# Nanobody mutations against a Novacetimonas restriction endonuclease

Target, a Novacetimonas restriction endonuclease (possibly one domain of it): MGEKRKQTSSKTEVHNEPAIEVKSNKVTLTVLNDTIRKKESVGAELIAIVSTQGFTKPAREEAKKRNISVAVIPEAVIIEHRKDREKDKK

Starting nanobody: QVQLVESGGGLVQPGGSLRLSCVASGFISRFDIINWFRQAPGKEREFVAGVNIFGDMTYYADSVKGRFTVSRDDAKNTVYLQMNSLKPEDTGVYYCKRTDIISGDFLWGQGTQVTVSS

Backbone model:
Amino acid sequence: MGEKRKQTSSKTEVHNEPAIEVKSNKVTLTVLNDTIRKKESVGAELIAIVSTQGFTKPAREEAKKRNISVAVIPEAVIIEHRKDREKDKK
Amino acid sequence: QVQLVESGGGLVQPGGSLRLSCVASGFISRFDIINWFRQAPGKEREFVAGVNIFGDMTYYADSVKGRFTVSRDDAKNTVYLQMNSLKPEDTGVYYCKRTDIISGDFLWGQGTQVTVSS
């Protein structure tokens, strides 16, 4: 994971940072595992994953095994949030 | 622009208590998470406690469970860290971090020093 746009310093080292990830697609086992790997590569632990399209059965089972919380939220809520944040860029 | 300001740090004897505040100057949405971290000299910055975006559920590092409590006052855009039964190993600079989980953007506060010493 590279630097975030609101921080100009080099990658900040943190230990055991919990992470929550939001996906705008259906979460399959492959998507879940890739997400876990990505967070681990930056020193974070995935504790929750949220989807607008839901989860396959294998993905739900793996999340449960790993104690990762899952949730589904309406896409309209995400779209409205993005609009609000676009207004903040000015 | 959003900014985070921590306050409430200080010098306290072992067994004492402190309450830290993290005040956000901008809007905190349901997609913002606010976490507390700490960093002792010569060590990596580590997670301490945080607030879940979908409820009032909180998460704690094992080293602070039962001693530290996180709470949130949305009317004041403030997150608190109540620290009880403080130990010398709790010494460090405490930071709050705000992350927008939709965009991945984040920012850190400047930190507040906590020193637990006899």

The site on the target comprised a hydrophobic strand surface (Pro18, Ile20, Val22, Val50, Ile73), a helix bearing Val77, Ile78, His81 and Arg85, and a loop from Thr12 to Glu17. The nanobody's CDR loops covered the strands and helix, while its framework lay along the target loop.

All structures and effects on binding were computed, not measured. Each step mutated the template, meaning the best nanobody so far. Residues belong to the nanobody unless marked as the target's.

## 1. Ile102→Gln/Asp105→Thr

Ile102→Gln/Asp105→Thr gave a far poorer predicted binder. Ile102 had rested against target Val22, Ile78 and His81, and Asp105 against target Lys6. The variant could not be placed reliably, possibly because polar glutamine suited that largely hydrophobic patch badly.

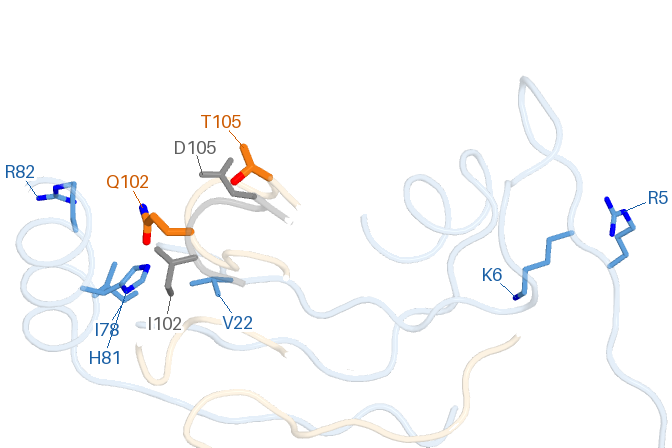
Ile102→Gln/Asp105→Thr, with old side chains in gray, new ones in orange, and target residues including Lys6, Val22, Ile78 and His81 in blue. Only one of the repeated predictions is pictured each time, with dashes for its possible hydrogen bonds; the description keeps to bonds found in a majority of the models.

## 2. Asp100→Asn/Ile102→Glu

With Asp100→Asn/Ile102→Glu, predicted binding was much weaker, and no dependable pose emerged. Asp100 had hydrogen-bonded to target His81 and formed a salt bridge with target Arg85. Removing its charge may have mattered, as may burying a new charge in place of Ile102.

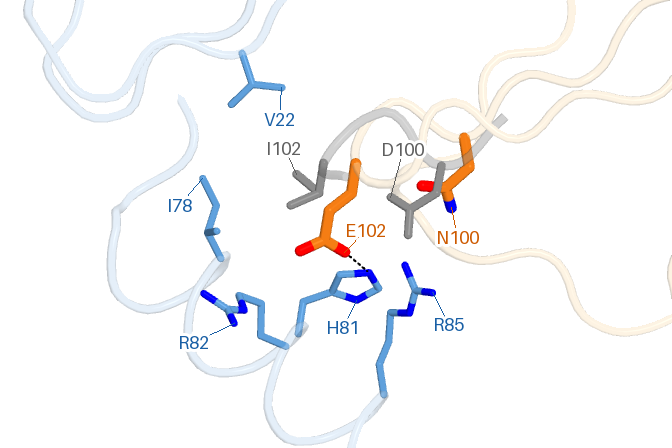
Asp100→Asn/Ile102→Glu beside target Val22, Ile78, His81 and Arg85.

## 3. Phe31→Trp/Asn35→Arg

Predicted affinity decreased with Phe31→Trp/Asn35→Arg. Tryptophan kept phenylalanine's contacts with target Ile73 and His81 but lost target Val77. Asn35 had only grazed target Pro18, whereas arginine bonded to its backbone and paired with target Glu17. The added bonds may not have offset a poorer fit of the larger side chains.

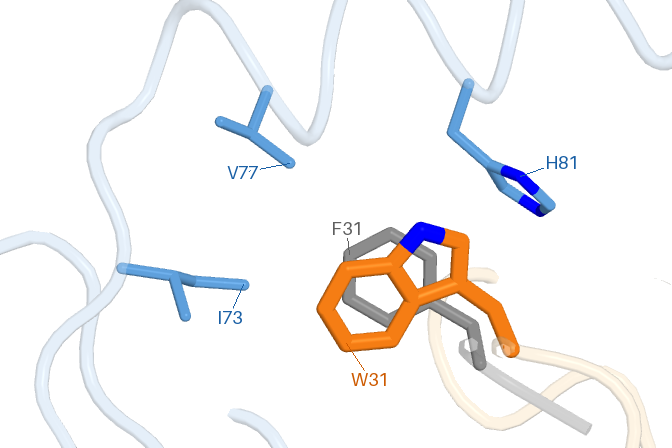
Phe31→Trp with target Ile73, Val77 and His81.

## 4. Thr99→Arg/Asp105→Glu

The predicted effect of Thr99→Arg/Asp105→Glu was positive, and both mutations entered the template. Position 105 exchanged its contact with target Lys6 for a salt bridge to target Lys89, plausibly through glutamate's longer reach. Arg99 brushed target Gln7 and Ile20, where threonine had no lasting partner. Phe27 also gained backbone hydrogen bonds with target Arg85 and Asp88. Neither mutation could be credited alone.

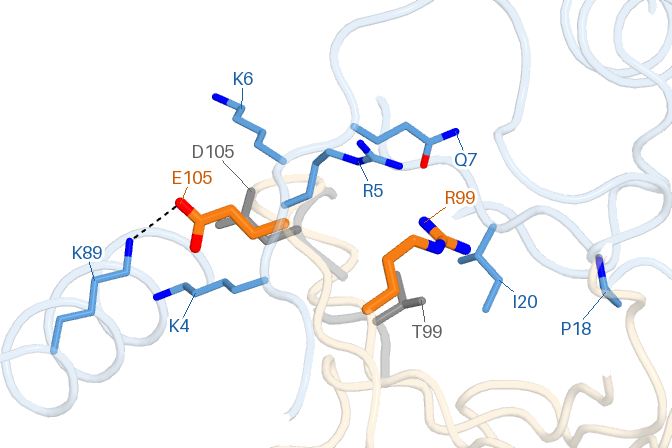
Thr99→Arg/Asp105→Glu near target Lys6, Gln7, Ile20 and Lys89.

## 5. Asn35→Leu/Lys97→Asn

Asn35→Leu/Lys97→Asn made predicted binding far weaker than the new template's, leaving no credible pose. Lys97 had formed a salt bridge with target Glu17, which Asn35 touched lightly. Depriving that acid of its charged partner was a likely cost.

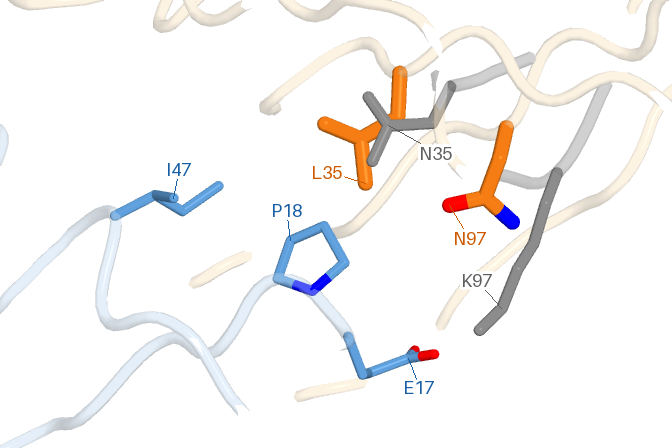
Asn35→Leu/Lys97→Asn with target Glu17, Pro18 and Ile47.

## 6. Ser29→Gln/Ile101→Trp

Predicted affinity decreased sharply with Ser29→Gln/Ile101→Trp. Ile101 had contacted target Ile20 and Val22, and tryptophan added target Val50 and Ile73. Position 29 switched its hydrogen bond from target His81 to target Asp88. The nanobody shifted, however, and Phe27 lost its hold on target Asp84 and Arg85, suggesting that the bulk was accommodated at a price.

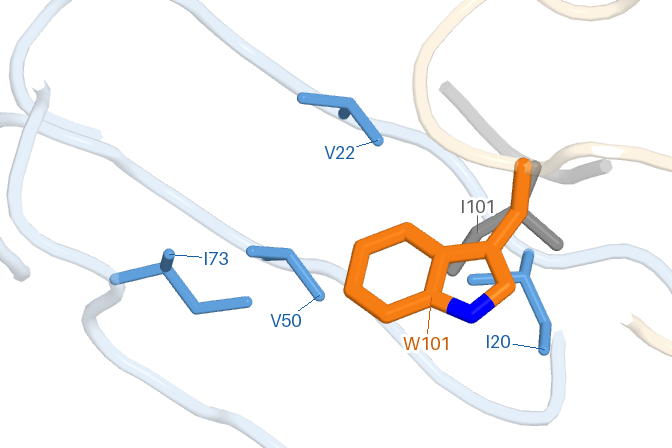
Ile101→Trp among target Ile20, Val22, Val50 and Ile73.

## 7. Asp32→Tyr/Arg98→Gly

Asp32→Tyr/Arg98→Gly had a strongly negative predicted effect, and the complex could not be modelled with confidence. Target Arg85 had been paired with Asp32 and close to the like-charged Arg98. Any relief from repulsion was perhaps outweighed by the lost salt bridge, or by glycine loosening CDR3.

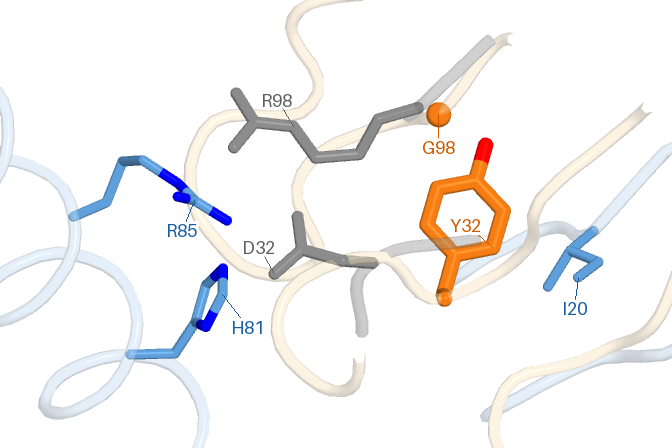
Asp32→Tyr/Arg98→Gly laid onto the template's pose, with target Ile20, His81 and Arg85.

## 8. Ser29→Gln/Ile101→Phe

Ser29→Gln/Ile101→Phe produced a poorer predicted binder. Phenylalanine added target Val50 to isoleucine's contacts, and Gln29 bonded to target Arg85 in place of target His81. Phe27 lost the same contacts as in step 6. Since both variants shared Gln29, the milder decline here indicated that position 101 tolerated phenylalanine better than tryptophan, probably because it is smaller.

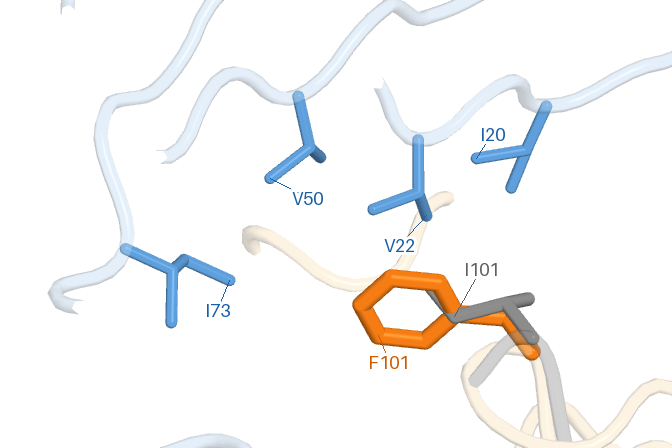
Ile101→Phe among target Ile20, Val22, Val50 and Ile73.

## 9. Tyr59→Arg/Glu105→Leu

Predicted binding was weaker after Tyr59→Arg/Glu105→Leu. Arg59 retained tyrosine's contact with target Ile47 and added a salt bridge to target Glu45. Leucine could not replace the bridge to target Lys89 and scarcely reached that residue, while Phe27 lost some helix contacts. The new ion pair apparently did not cover these losses.

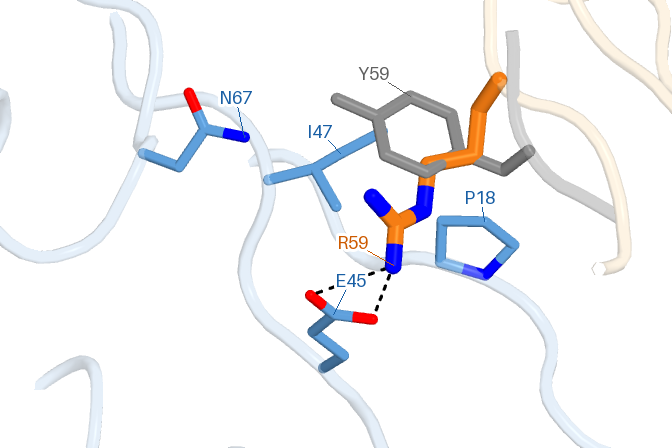
Tyr59→Arg with target Pro18, Glu45, Ile47 and Asn67.

## 10. Phe27→Arg/Ile101→Thr

The predicted effect of Phe27→Arg/Ile101→Thr was negative. Arg27 paired with target Asp84 but gave up the ring's packing against target His81, Arg85 and Asp88. The smaller, more polar Thr101 kept target Ile20 and lost target Val22. Reduced packing at either position could explain the decline.

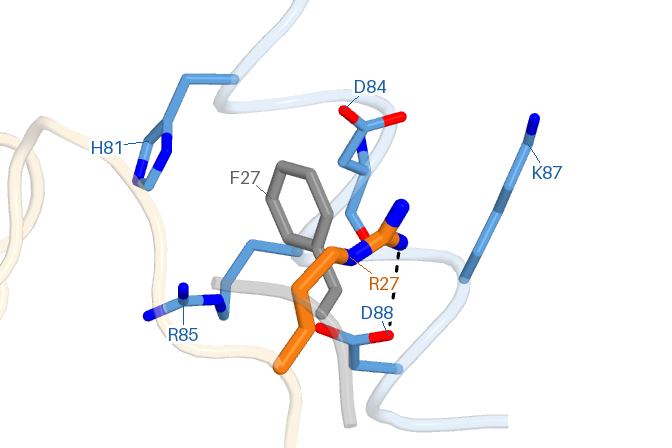
Phe27→Arg beside target His81, Asp84, Arg85 and Asp88.

## 11. Ser29→Tyr/Gly55→Leu

Ser29→Tyr/Gly55→Leu gave a better predicted binder, which became the template. Serine had offered a hydrogen bond to target His81, whereas tyrosine lay along target His81, Arg85 and Asp88, bonding to the last. Leu55 skimmed target Ala48, Ser69 and Ala71, where glycine had made no stable contact. The nanobody moved, bringing Asn52 onto target Ile20 and costing Phe27 some contacts. Broader coverage of helix and strands may have helped.

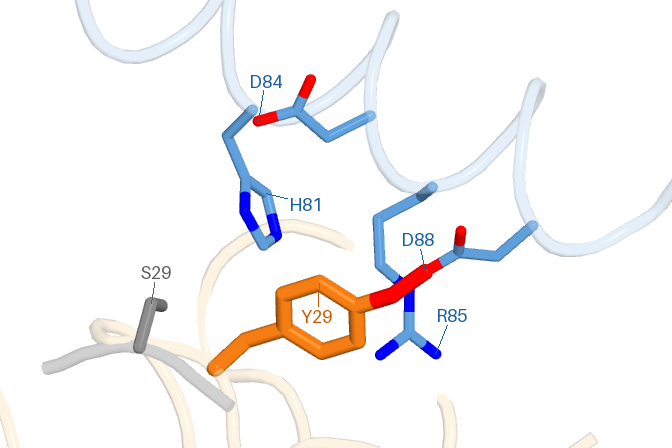
Ser29→Tyr beside target His81, Asp84, Arg85 and Asp88.

## 12. Tyr29→Ser/Asp100→Glu

Tyr29→Ser/Asp100→Glu left predicted affinity about unchanged and was not kept. Glutamate preserved aspartate's bonds to target His81 and Arg85, while serine reduced tyrosine's broad contact to a light touch on target His81. Either Tyr29 contributed less than its contacts suggested, or Glu100 compensated.

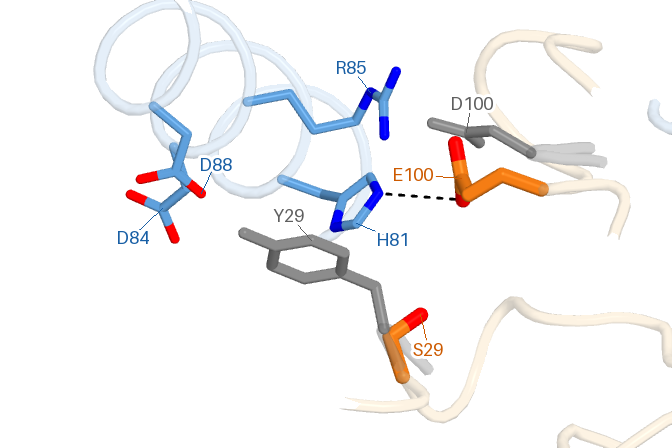
Tyr29→Ser/Asp100→Glu with target His81, Asp84, Arg85 and Asp88.

## 13. Asn35→Ser/Asp100→Met

With Asn35→Ser/Asp100→Met, predicted binding was much weaker. Ser35 lacked asparagine's hydrogen bond to target Glu17, and nonpolar methionine lost the bonds to target His81 and Arg85. Framework backbone bonds to target His15 also disappeared. Losing polar contacts on both helix and loop may have been too costly.

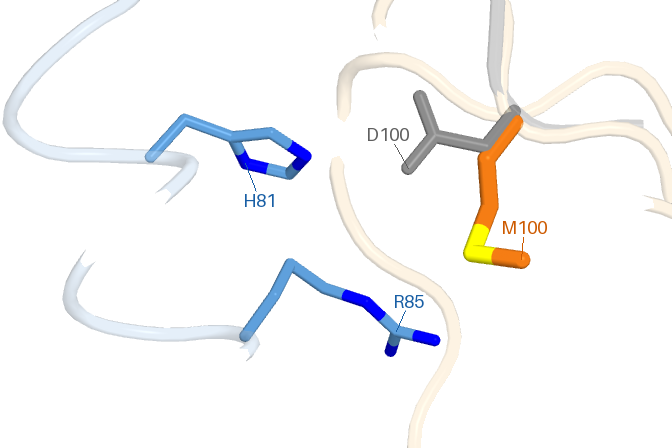
Asp100→Met with target His81 and Arg85.

## 14. Ile33→Met/Ser103→Leu

Predicted affinity increased with Ile33→Met/Ser103→Leu, and both were carried forward. Methionine kept isoleucine's contact with target Ile20 and also reached target Pro18. Ser103 had lacked a regular partner, but leucine settled against target Arg82 and Arg85, whose long side chains offer nonpolar surface. The pose changed, and the added packing apparently outweighed lost hydrogen bonds to target His15 and Glu17.

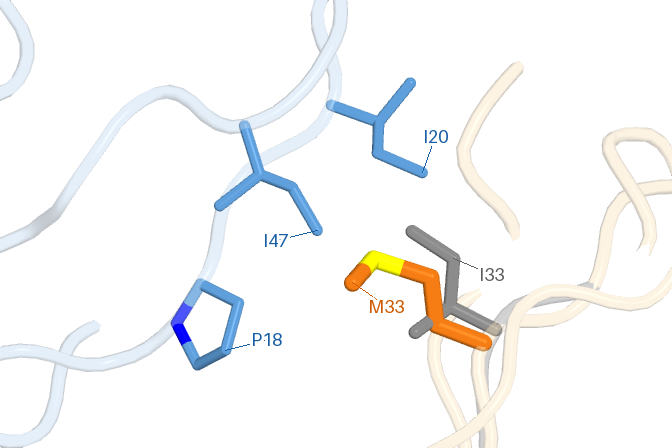
Ile33→Met with target Pro18, Ile20 and Ile47.

## 15. Arg30→Ser/Asp100→Ser

The predicted effect of Arg30→Ser/Asp100→Ser was roughly neutral, so the template stayed. Position 30 lost only a marginal contact with target Val77. Ser100 gave up target His81 and the salt bridge but hydrogen-bonded to target Arg85, which also paired with Asp32. A charge at position 100 thus seemed dispensable here.

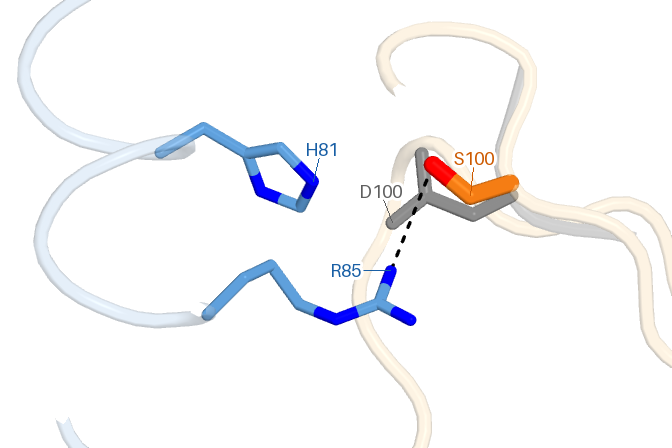
Asp100→Ser with target His81 and Arg85.

## 16. Lys97→Ile/Asp100→Tyr

Lys97→Ile/Asp100→Tyr yielded a far poorer predicted binder with no trustworthy pose. The mutations removed the charges that had paired with target Glu17 and Arg85. The result echoed steps 5 and 13, though the two contributions could not be separated.

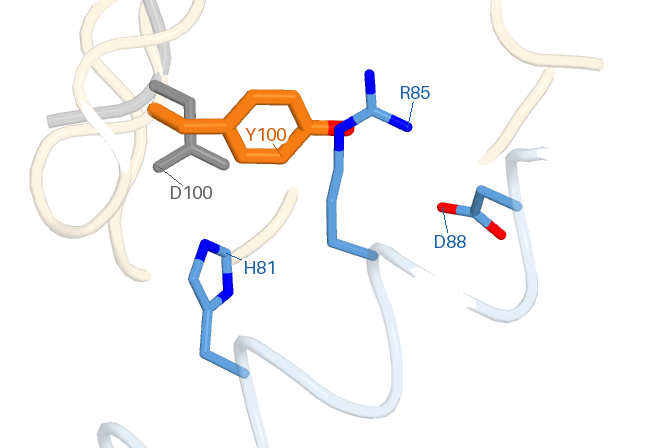
Asp100→Tyr with target His81, Arg85 and Asp88.

## 17. Arg30→Val/Phe106→Asn

Predicted binding was about the same with Arg30→Val/Phe106→Asn, and the template was retained. The old side chains had only grazed target Val77 and Thr12, respectively, and the new ones found no steady partners. Contacts elsewhere were gained and lost as the nanobody shifted, but both positions appeared peripheral.

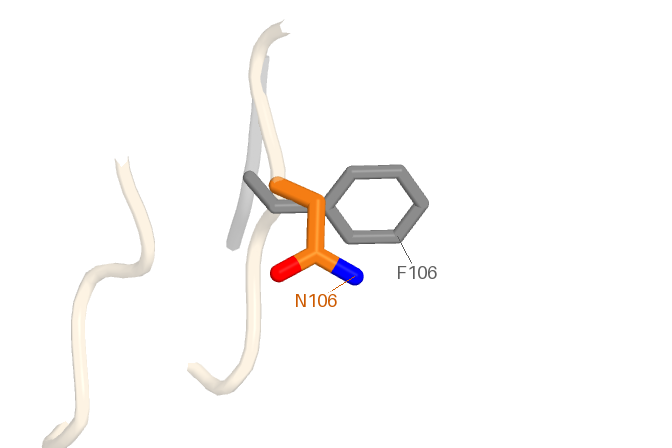
Phe106→Asn, with the template laid onto the new pose and no target residue near enough to draw.

## 18. Asn52→Trp/Tyr59→His

Asn52→Trp/Tyr59→His decreased predicted affinity. Tryptophan kept asparagine's contact with target Ile20 and added target Ala48 and Val50, while histidine, like tyrosine, met target Pro18 and Ile47. Phe54, Leu55 and Met57 lost contacts with target Val50, Ile20 and Ser69, respectively, so the large ring may have displaced its CDR2 neighbours.

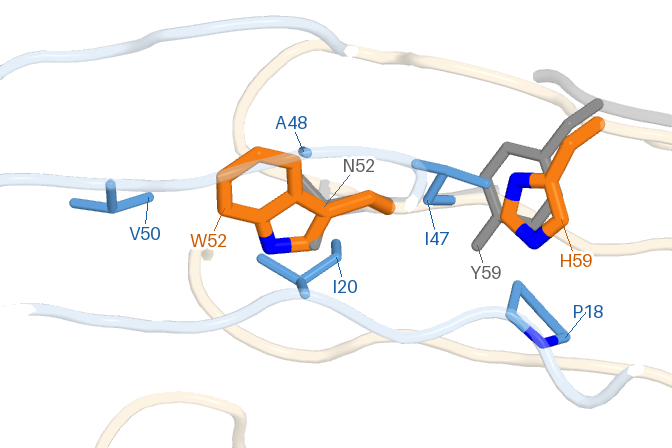
Asn52→Trp/Tyr59→His with target Pro18, Ile20, Ile47, Ala48 and Val50.

## The resulting design

The best design was the template from step 14: QVQLVESGGGLVQPGGSLRLSCVASGFIYRFDMINWFRQAPGKEREFVAGVNIFLDMTYYADSVKGRFTVSRDDAKNTVYLQMNSLKPEDTGVYYCKRRDIILGEFLWGQGTQVTVSS

It carried Ser29→Tyr/Ile33→Met/Gly55→Leu/Thr99→Arg/Ser103→Leu/Asp105→Glu and was a far better predicted binder than the starting nanobody, with a confidently modelled interface.

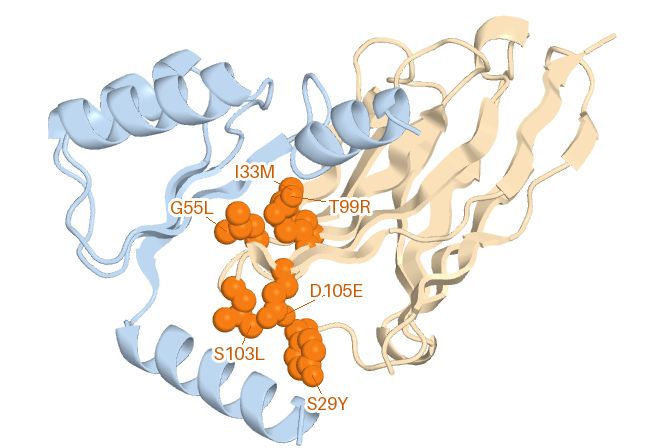
The final complex, with the target in pale blue, the nanobody in pale orange and the side chains that differ from the start as orange spheres.

## What the predictions favored

Because mutations came in pairs, these preferences are mostly inferences. Over the target's strands, the predictions favored moderately sized hydrophobic side chains (Met33, Leu55, Ile101, Ile102) alongside the rings of Phe54 and Tyr59. Along its helix, they favored packing by Phe31, Leu103 and, less certainly, Tyr29.

They also favored charge pairing, with Lys97 facing target Glu17 and Glu105 facing target Arg85 and Lys89. Position 100 suited an acid or a small polar residue able to bond to target Arg85, while positions 30 and 106 tolerated change.

The predictions argued against polar residues at 101 or 102, methionine or tyrosine at 100, removing the charge at 97 or 105, and replacing Asp32 and Arg98 together. They also disfavored larger rings at 31, 52 and 101, even where those rings touched more of the target.